Side-chain replacements in a nanobody against a Bacteroidota nucleotidyl transferase domain

This site poses a problem of mixed chemistry: exposed hydrophobic side chains lie among lysines and polar groups, spread over helices, strands and loops. A binder has to cover the greasy parts without stranding the polar ones away from water or a partner. The target is a polymerase nucleotidyl transferase domain-containing protein from Bacteroidota, and the binder is a 123-residue nanobody. All structures and binding effects described here are computed, and none has been measured.

Target sequence: MKKNREIVLNAIRSTLSQIAPAGTKVVLFGSRARGDARDDSDWDILIILDKTKLEADDYDNISYPLRELGWKLKECINPVMYTLKDWMKYSFSPFYHNVTNEGIILL

Starting nanobody: ELQLVESGGGLVQAGGSLTVSCAASGFLSDYQYVGWSRQAPGKERELVAMILSSGSLVYADTVEGRFTISRDNAKNTLYLQMNSLKPEDTAMYYCVAINPDWRSRRVKEKRYWGQGTQVTVSG

Numbering is sequential along each chain, with no antibody scheme applied, and residues belong to the nanobody unless marked as the target's. At the start, CDR1, CDR2 and several framework residues cover the region around target Met88, Lys89 and Phe92, while CDR3 reaches target Val27 and the stretch from target Tyr96 to Ile105. Each mutant is made from the running best and compared with it.

With p.Ser104Gly, in CDR3, predicted binding is stronger. Serine and glycine both only graze target Ile105, and nearby Val107 actually loses its contacts with target Thr100 and Gly103, including a backbone hydrogen bond to the latter. The contacts therefore do not explain the gain, though glycine may allow a backbone shape that is awkward with a side chain. This mutant becomes the running best.

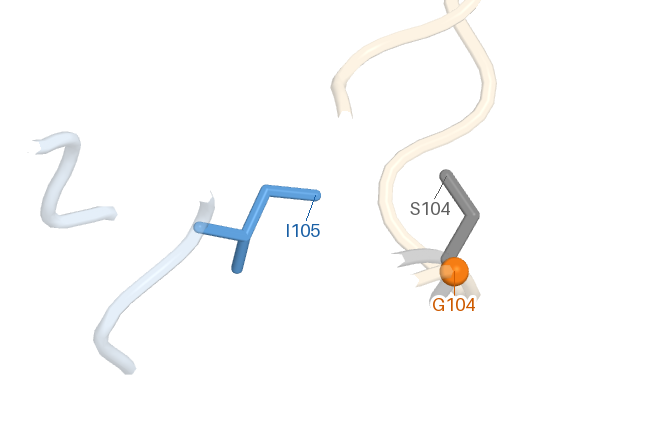
The p.Ser104Gly site beside target Ile105, with the old side chain in gray, the new residue in orange and the target in blue. Throughout, dashed lines are the polar contacts of just the one model drawn; the text follows the consensus of the predictions, so the two can differ.

The CDR2 replacement p.Tyr59Gly makes predicted binding weaker. Position 59 has only a glancing contact with target Lys89 before and after, so the interface offers no clear cause. Possibly the ring supports the nanobody's own structure, which glycine would loosen. Tyr59 stays.

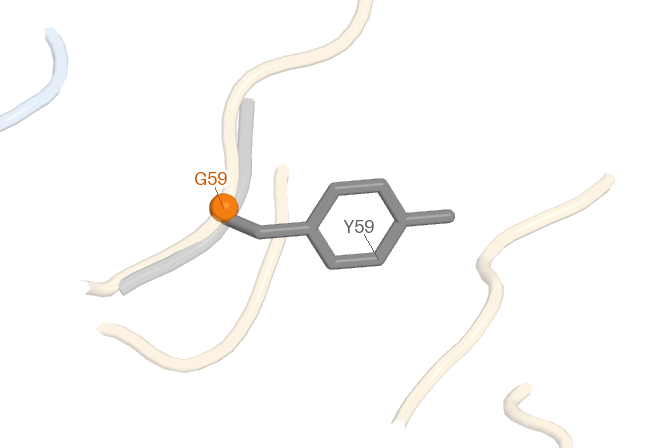
The p.Tyr59Gly site, with no target residue close enough to be drawn.

For p.Arg105Val, in CDR3, predicted binding is weaker. Arginine lies near the like charges of target Arg5 and Arg13, but it also rests against target Ile104 and makes a backbone-to-backbone hydrogen bond with target Ile105. Valine removes the repulsion yet keeps no consistent contact. Its branch right next to the backbone may suit this part of the loop poorly, and arginine is retained.

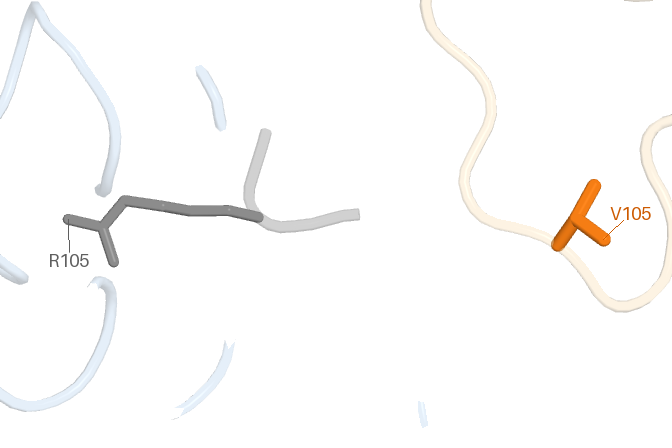
The p.Arg105Val site, with the old binder laid onto the new pose and no target residue near enough to draw.

Predicted binding with p.Glu109Lys, also in CDR3, is much weaker. Glutamate lies against target Tyr96 and hydrogen bonds to it, whereas the lysine mutant cannot be placed reliably on the target. A carboxylate can accept a hydrogen bond from a tyrosine hydroxyl and a charged lysine cannot, which is a plausible cause.

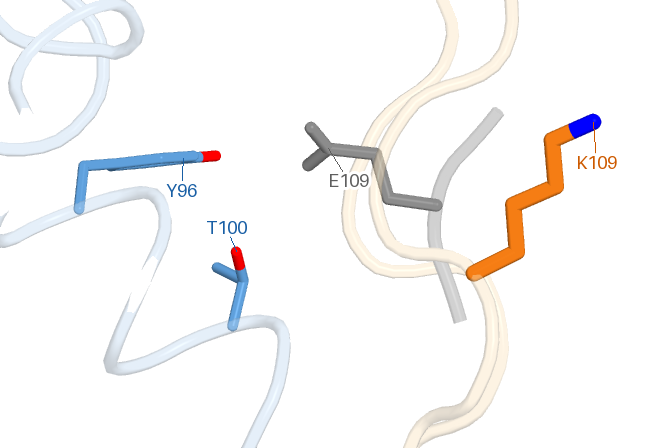
The p.Glu109Lys site with target Tyr96 and Thr100.

At the same position, p.Glu109Tyr gives much weaker predicted binding. Again the model settles on no trustworthy arrangement, so there are no new contacts to interpret. Tyrosine can hydrogen bond, but it is bulky and neutral, suggesting that glutamate's size or charge matters beside target Tyr96. Glu109 stays.

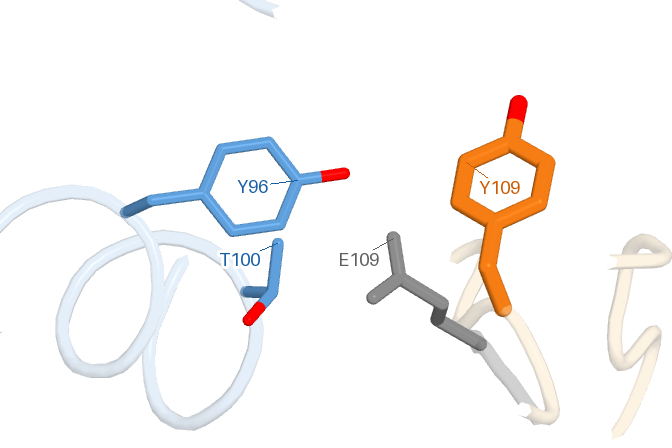
The p.Glu109Tyr mutant laid onto the earlier design's pose, with target Tyr96 and Thr100.

With p.Val107Ile, in CDR3, predicted binding is stronger. In the running best, valine reaches only target Ile105, while isoleucine keeps that contact and adds target Val27 and Thr100. The extra carbon probably fills hydrophobic space that valine leaves open. Ile107 joins Gly104 in the running best.

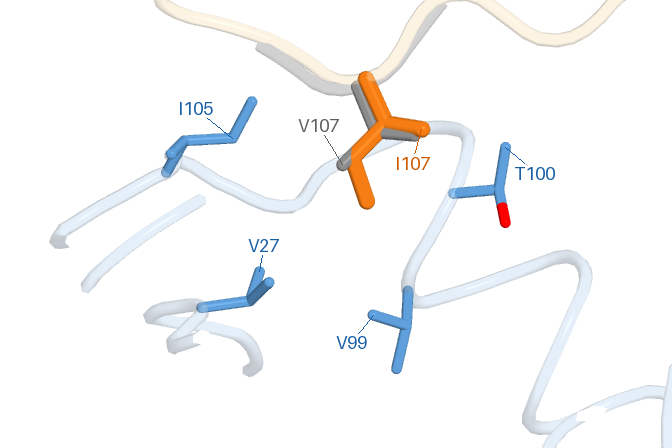
The p.Val107Ile site among target Val27, Val99, Thr100 and Ile105.

The replacement p.Gly104Gln leaves predicted binding much weaker. Glutamine, like glycine, just brushes target Ile105, and Arg106 even gains a contact with target Ile104. Since the contacts show no loss, the cost may lie in fitting a long side chain into this bend of CDR3.

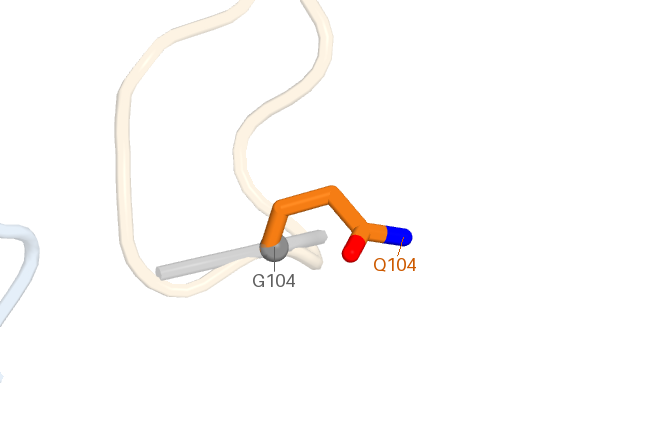
The p.Gly104Gln site, with no target residue within drawing distance.

In CDR2, p.Leu57Thr leaves predicted binding about the same. Either side chain only skims target Lys85, so trading a hydrophobic residue for a smaller, polar one seems to matter little at this rim position. Leucine is kept.

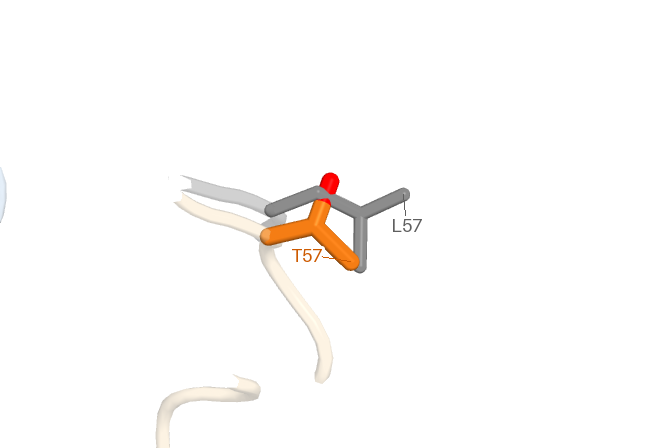
The p.Leu57Thr site, with no target residue close enough to appear.

For p.Gly104Ala, predicted binding is weaker. The faint contact with target Ile105 persists, and Arg106 again picks up target Ile104, so the contacts give no reason for the drop. Serine, glutamine and alanine all trail glycine, consistent with a loop shape that disfavors even a methyl group here. Gly104 remains.

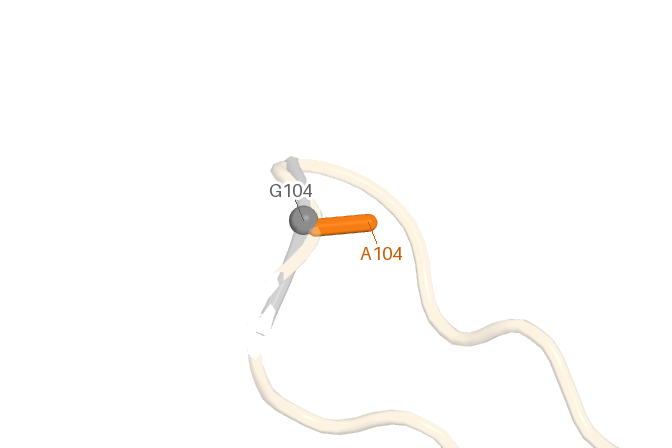
The p.Gly104Ala site, with no target residue near enough to show.

With p.Arg105Asp, predicted binding becomes much weaker. An acid looks attractive on paper, because Arg105 sits close to target Arg5. However, arginine supplies the contact with target Ile104 and the backbone bond to target Ile105, and the aspartate mutant has no dependable modelled placement. A short, charged side chain is probably a poor cover for a hydrophobic isoleucine, and the replacement is dropped.

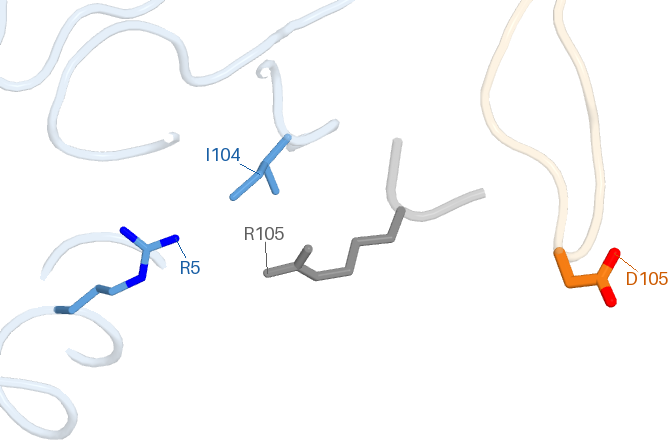
The p.Arg105Asp mutant laid onto the earlier design's pose, with target Arg5 and Ile104.

The CDR1 replacement p.Tyr33Phe leaves predicted binding essentially unchanged. Both rings lie against target Met88, and phenylalanine also meets target Leu84. The hydroxyl appears dispensable, but the added contact brings no clear benefit, so Tyr33 stays.

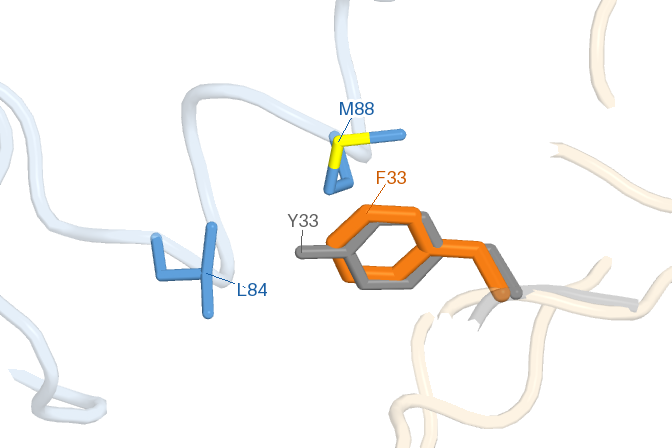
The p.Tyr33Phe site with target Leu84 and Met88.

After p.Pro100Val, in CDR3, predicted binding is stronger. Proline has no lasting contact with the target, and valine only grazes target Tyr96, which hardly accounts for the gain. Removing the proline ring frees the backbone and restores its amide hydrogen, which may help the loop settle. The running best now carries Val100, Gly104 and Ile107.

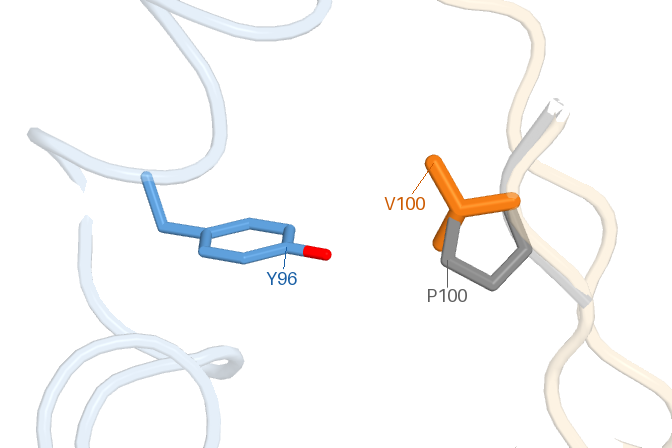
The p.Pro100Val site with target Tyr96.

Predicted binding with p.Arg105Trp is about level with the running best. Tryptophan preserves both the side-chain contact with target Ile104 and the backbone hydrogen bond to target Ile105. The positive charge thus seems unnecessary, although the replacement is not carried forward.

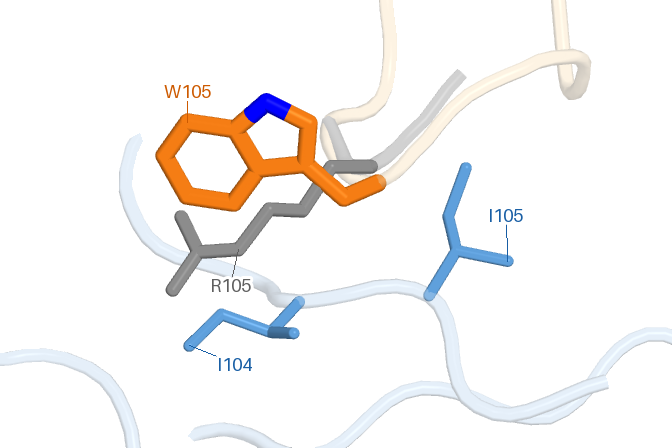
The p.Arg105Trp site with target Ile104 and Ile105.

The mutant p.Arg105Leu shows no real change in predicted binding. Leucine makes the same contacts with target Ile104 and Ile105 as arginine, which stays. Arginine, tryptophan and leucine all offer nonpolar surface beyond an unbranched beta carbon, and that may be what the position needs.

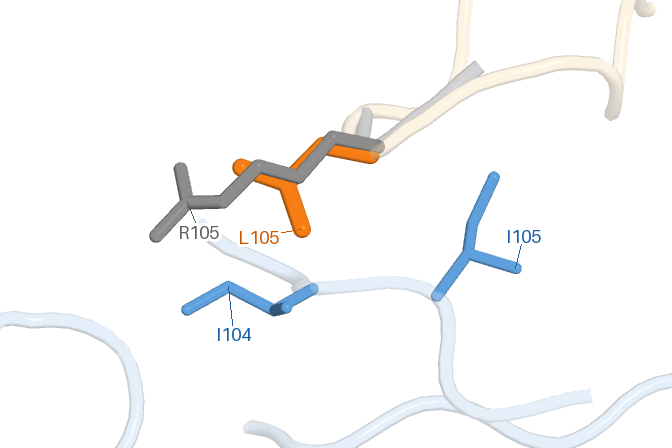
The p.Arg105Leu site with target Ile104 and Ile105.

With p.Ser56Glu, in CDR2, predicted binding holds about steady. Serine scarcely reaches target Thr52, whereas glutamate contacts target Thr52 and Lys85, hydrogen bonding to the first and forming a salt bridge with the second. The cost of stripping water from charged groups and immobilizing a flexible side chain may cancel those gains. Ser56 is kept.

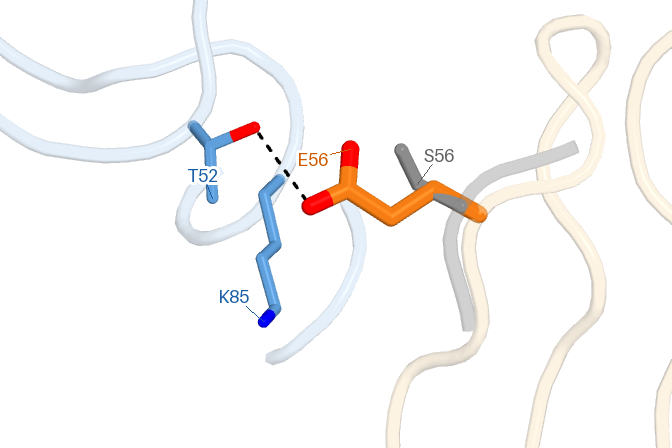
The p.Ser56Glu site with target Thr52 and Lys85.

For p.Tyr59His, predicted binding is about the same. Histidine has the same marginal contact with target Lys89 as tyrosine, which is retained. That another ring is tolerated where glycine is not fits a structural role within the nanobody.

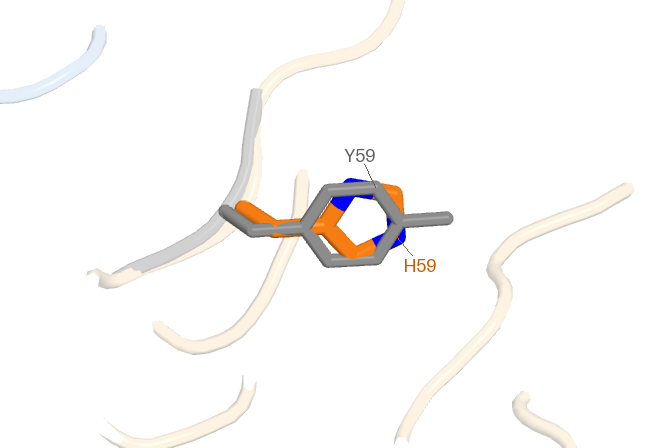
The p.Tyr59His site, with no target residue close enough to be drawn.

The replacement p.Ile107Leu makes predicted binding weaker. In the running best, isoleucine touches target Val27, Val99, Thr100 and Ile105. Leucine loses target Ile105 but keeps the others, and gains a contact and a backbone hydrogen bond with target Gly103. The side chains are isomers, so shape is the likely difference, and the new bond apparently does not compensate.

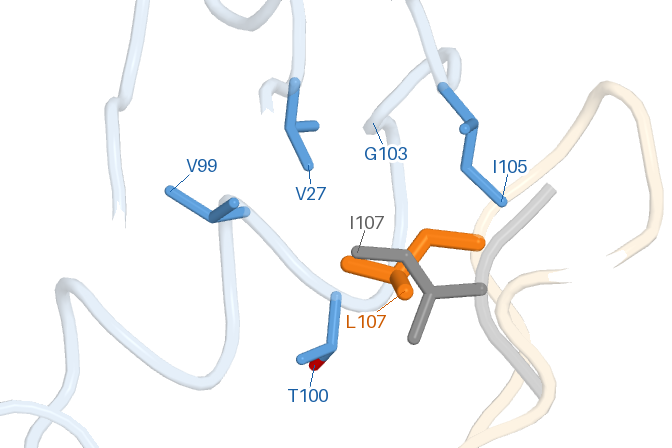
The p.Ile107Leu site with target Val27, Val99, Thr100, Gly103 and Ile105.

With p.Ile107Phe, predicted binding is much weaker. The ring still meets target Val27, Val99 and Thr100, but loses target Ile105 and gains nothing in exchange. A large, flat side chain probably fits this hollow poorly, and Ile107 stays.

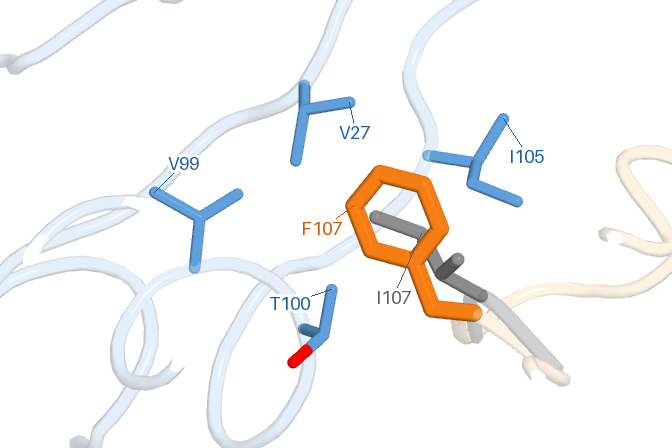
The p.Ile107Phe site with target Val27, Val99, Thr100 and Ile105.

Made on the current running best, p.Arg105Val gives much weaker predicted binding. This time valine keeps the backbone hydrogen bond to target Ile105, but it again loses target Ile104. That suggests the backbone bond is insufficient without a side chain that reaches the neighboring hydrophobic surface.

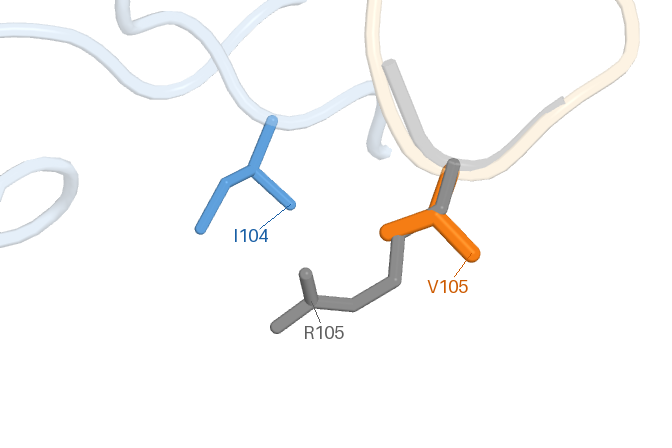
The p.Arg105Val site with target Ile104.

The best design overall is p.Pro100Val + p.Ser104Gly + p.Val107Ile. Its predicted binding is much stronger than the starting nanobody's, and its interface is modelled with confidence.

Its sequence: ELQLVESGGGLVQAGGSLTVSCAASGFLSDYQYVGWSRQAPGKERELVAMILSSGSLVYADTVEGRFTISRDNAKNTLYLQMNSLKPEDTAMYYCVAINVDWRGRRIKEKRYWGQGTQVTVSG

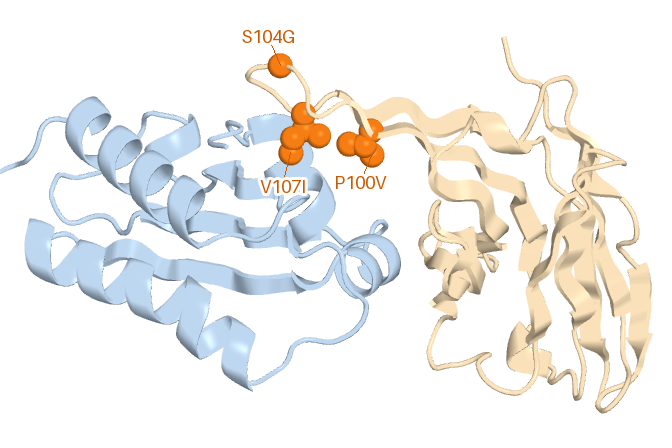
The whole final complex, with the target in pale blue, the binder in pale orange and the side chains that differ from the start as orange spheres.

Against this target, the predictions favor a closely fitted CDR3. They prefer isoleucine at 107 against target Val27, Val99, Thr100 and Ile105, and glutamate at 109 to hydrogen bond with target Tyr96. Position 105 does about equally well with arginine, leucine or tryptophan, each covering target Ile104 while the backbone pairs with target Ile105. Glycine at 104 and valine at 100 are favored despite minimal contact, perhaps through loop shape.

The rest of the modelled interface is mostly untested. Trp102 covers target Lys25, Val27, Ile48 and Ile105, while Arg106 and Arg111 hydrogen bond to the target backbone. Met50, Leu52 and an aromatic ring at 33 surround target Met88, and Ser37, Arg45, Leu47 and Trp113 enclose target Phe92. Val58 lies along target Lys85 and Lys89, and Asp61 forms a salt bridge with the latter.

The predictions argue against lysine or tyrosine at 109, valine or aspartate at 105, valine, leucine or phenylalanine at 107, proline at 100, glycine at 59, and every side chain tried at 104. They also give little reward for extra polar contacts from position 56, where a new salt bridge leaves predicted binding about where it was.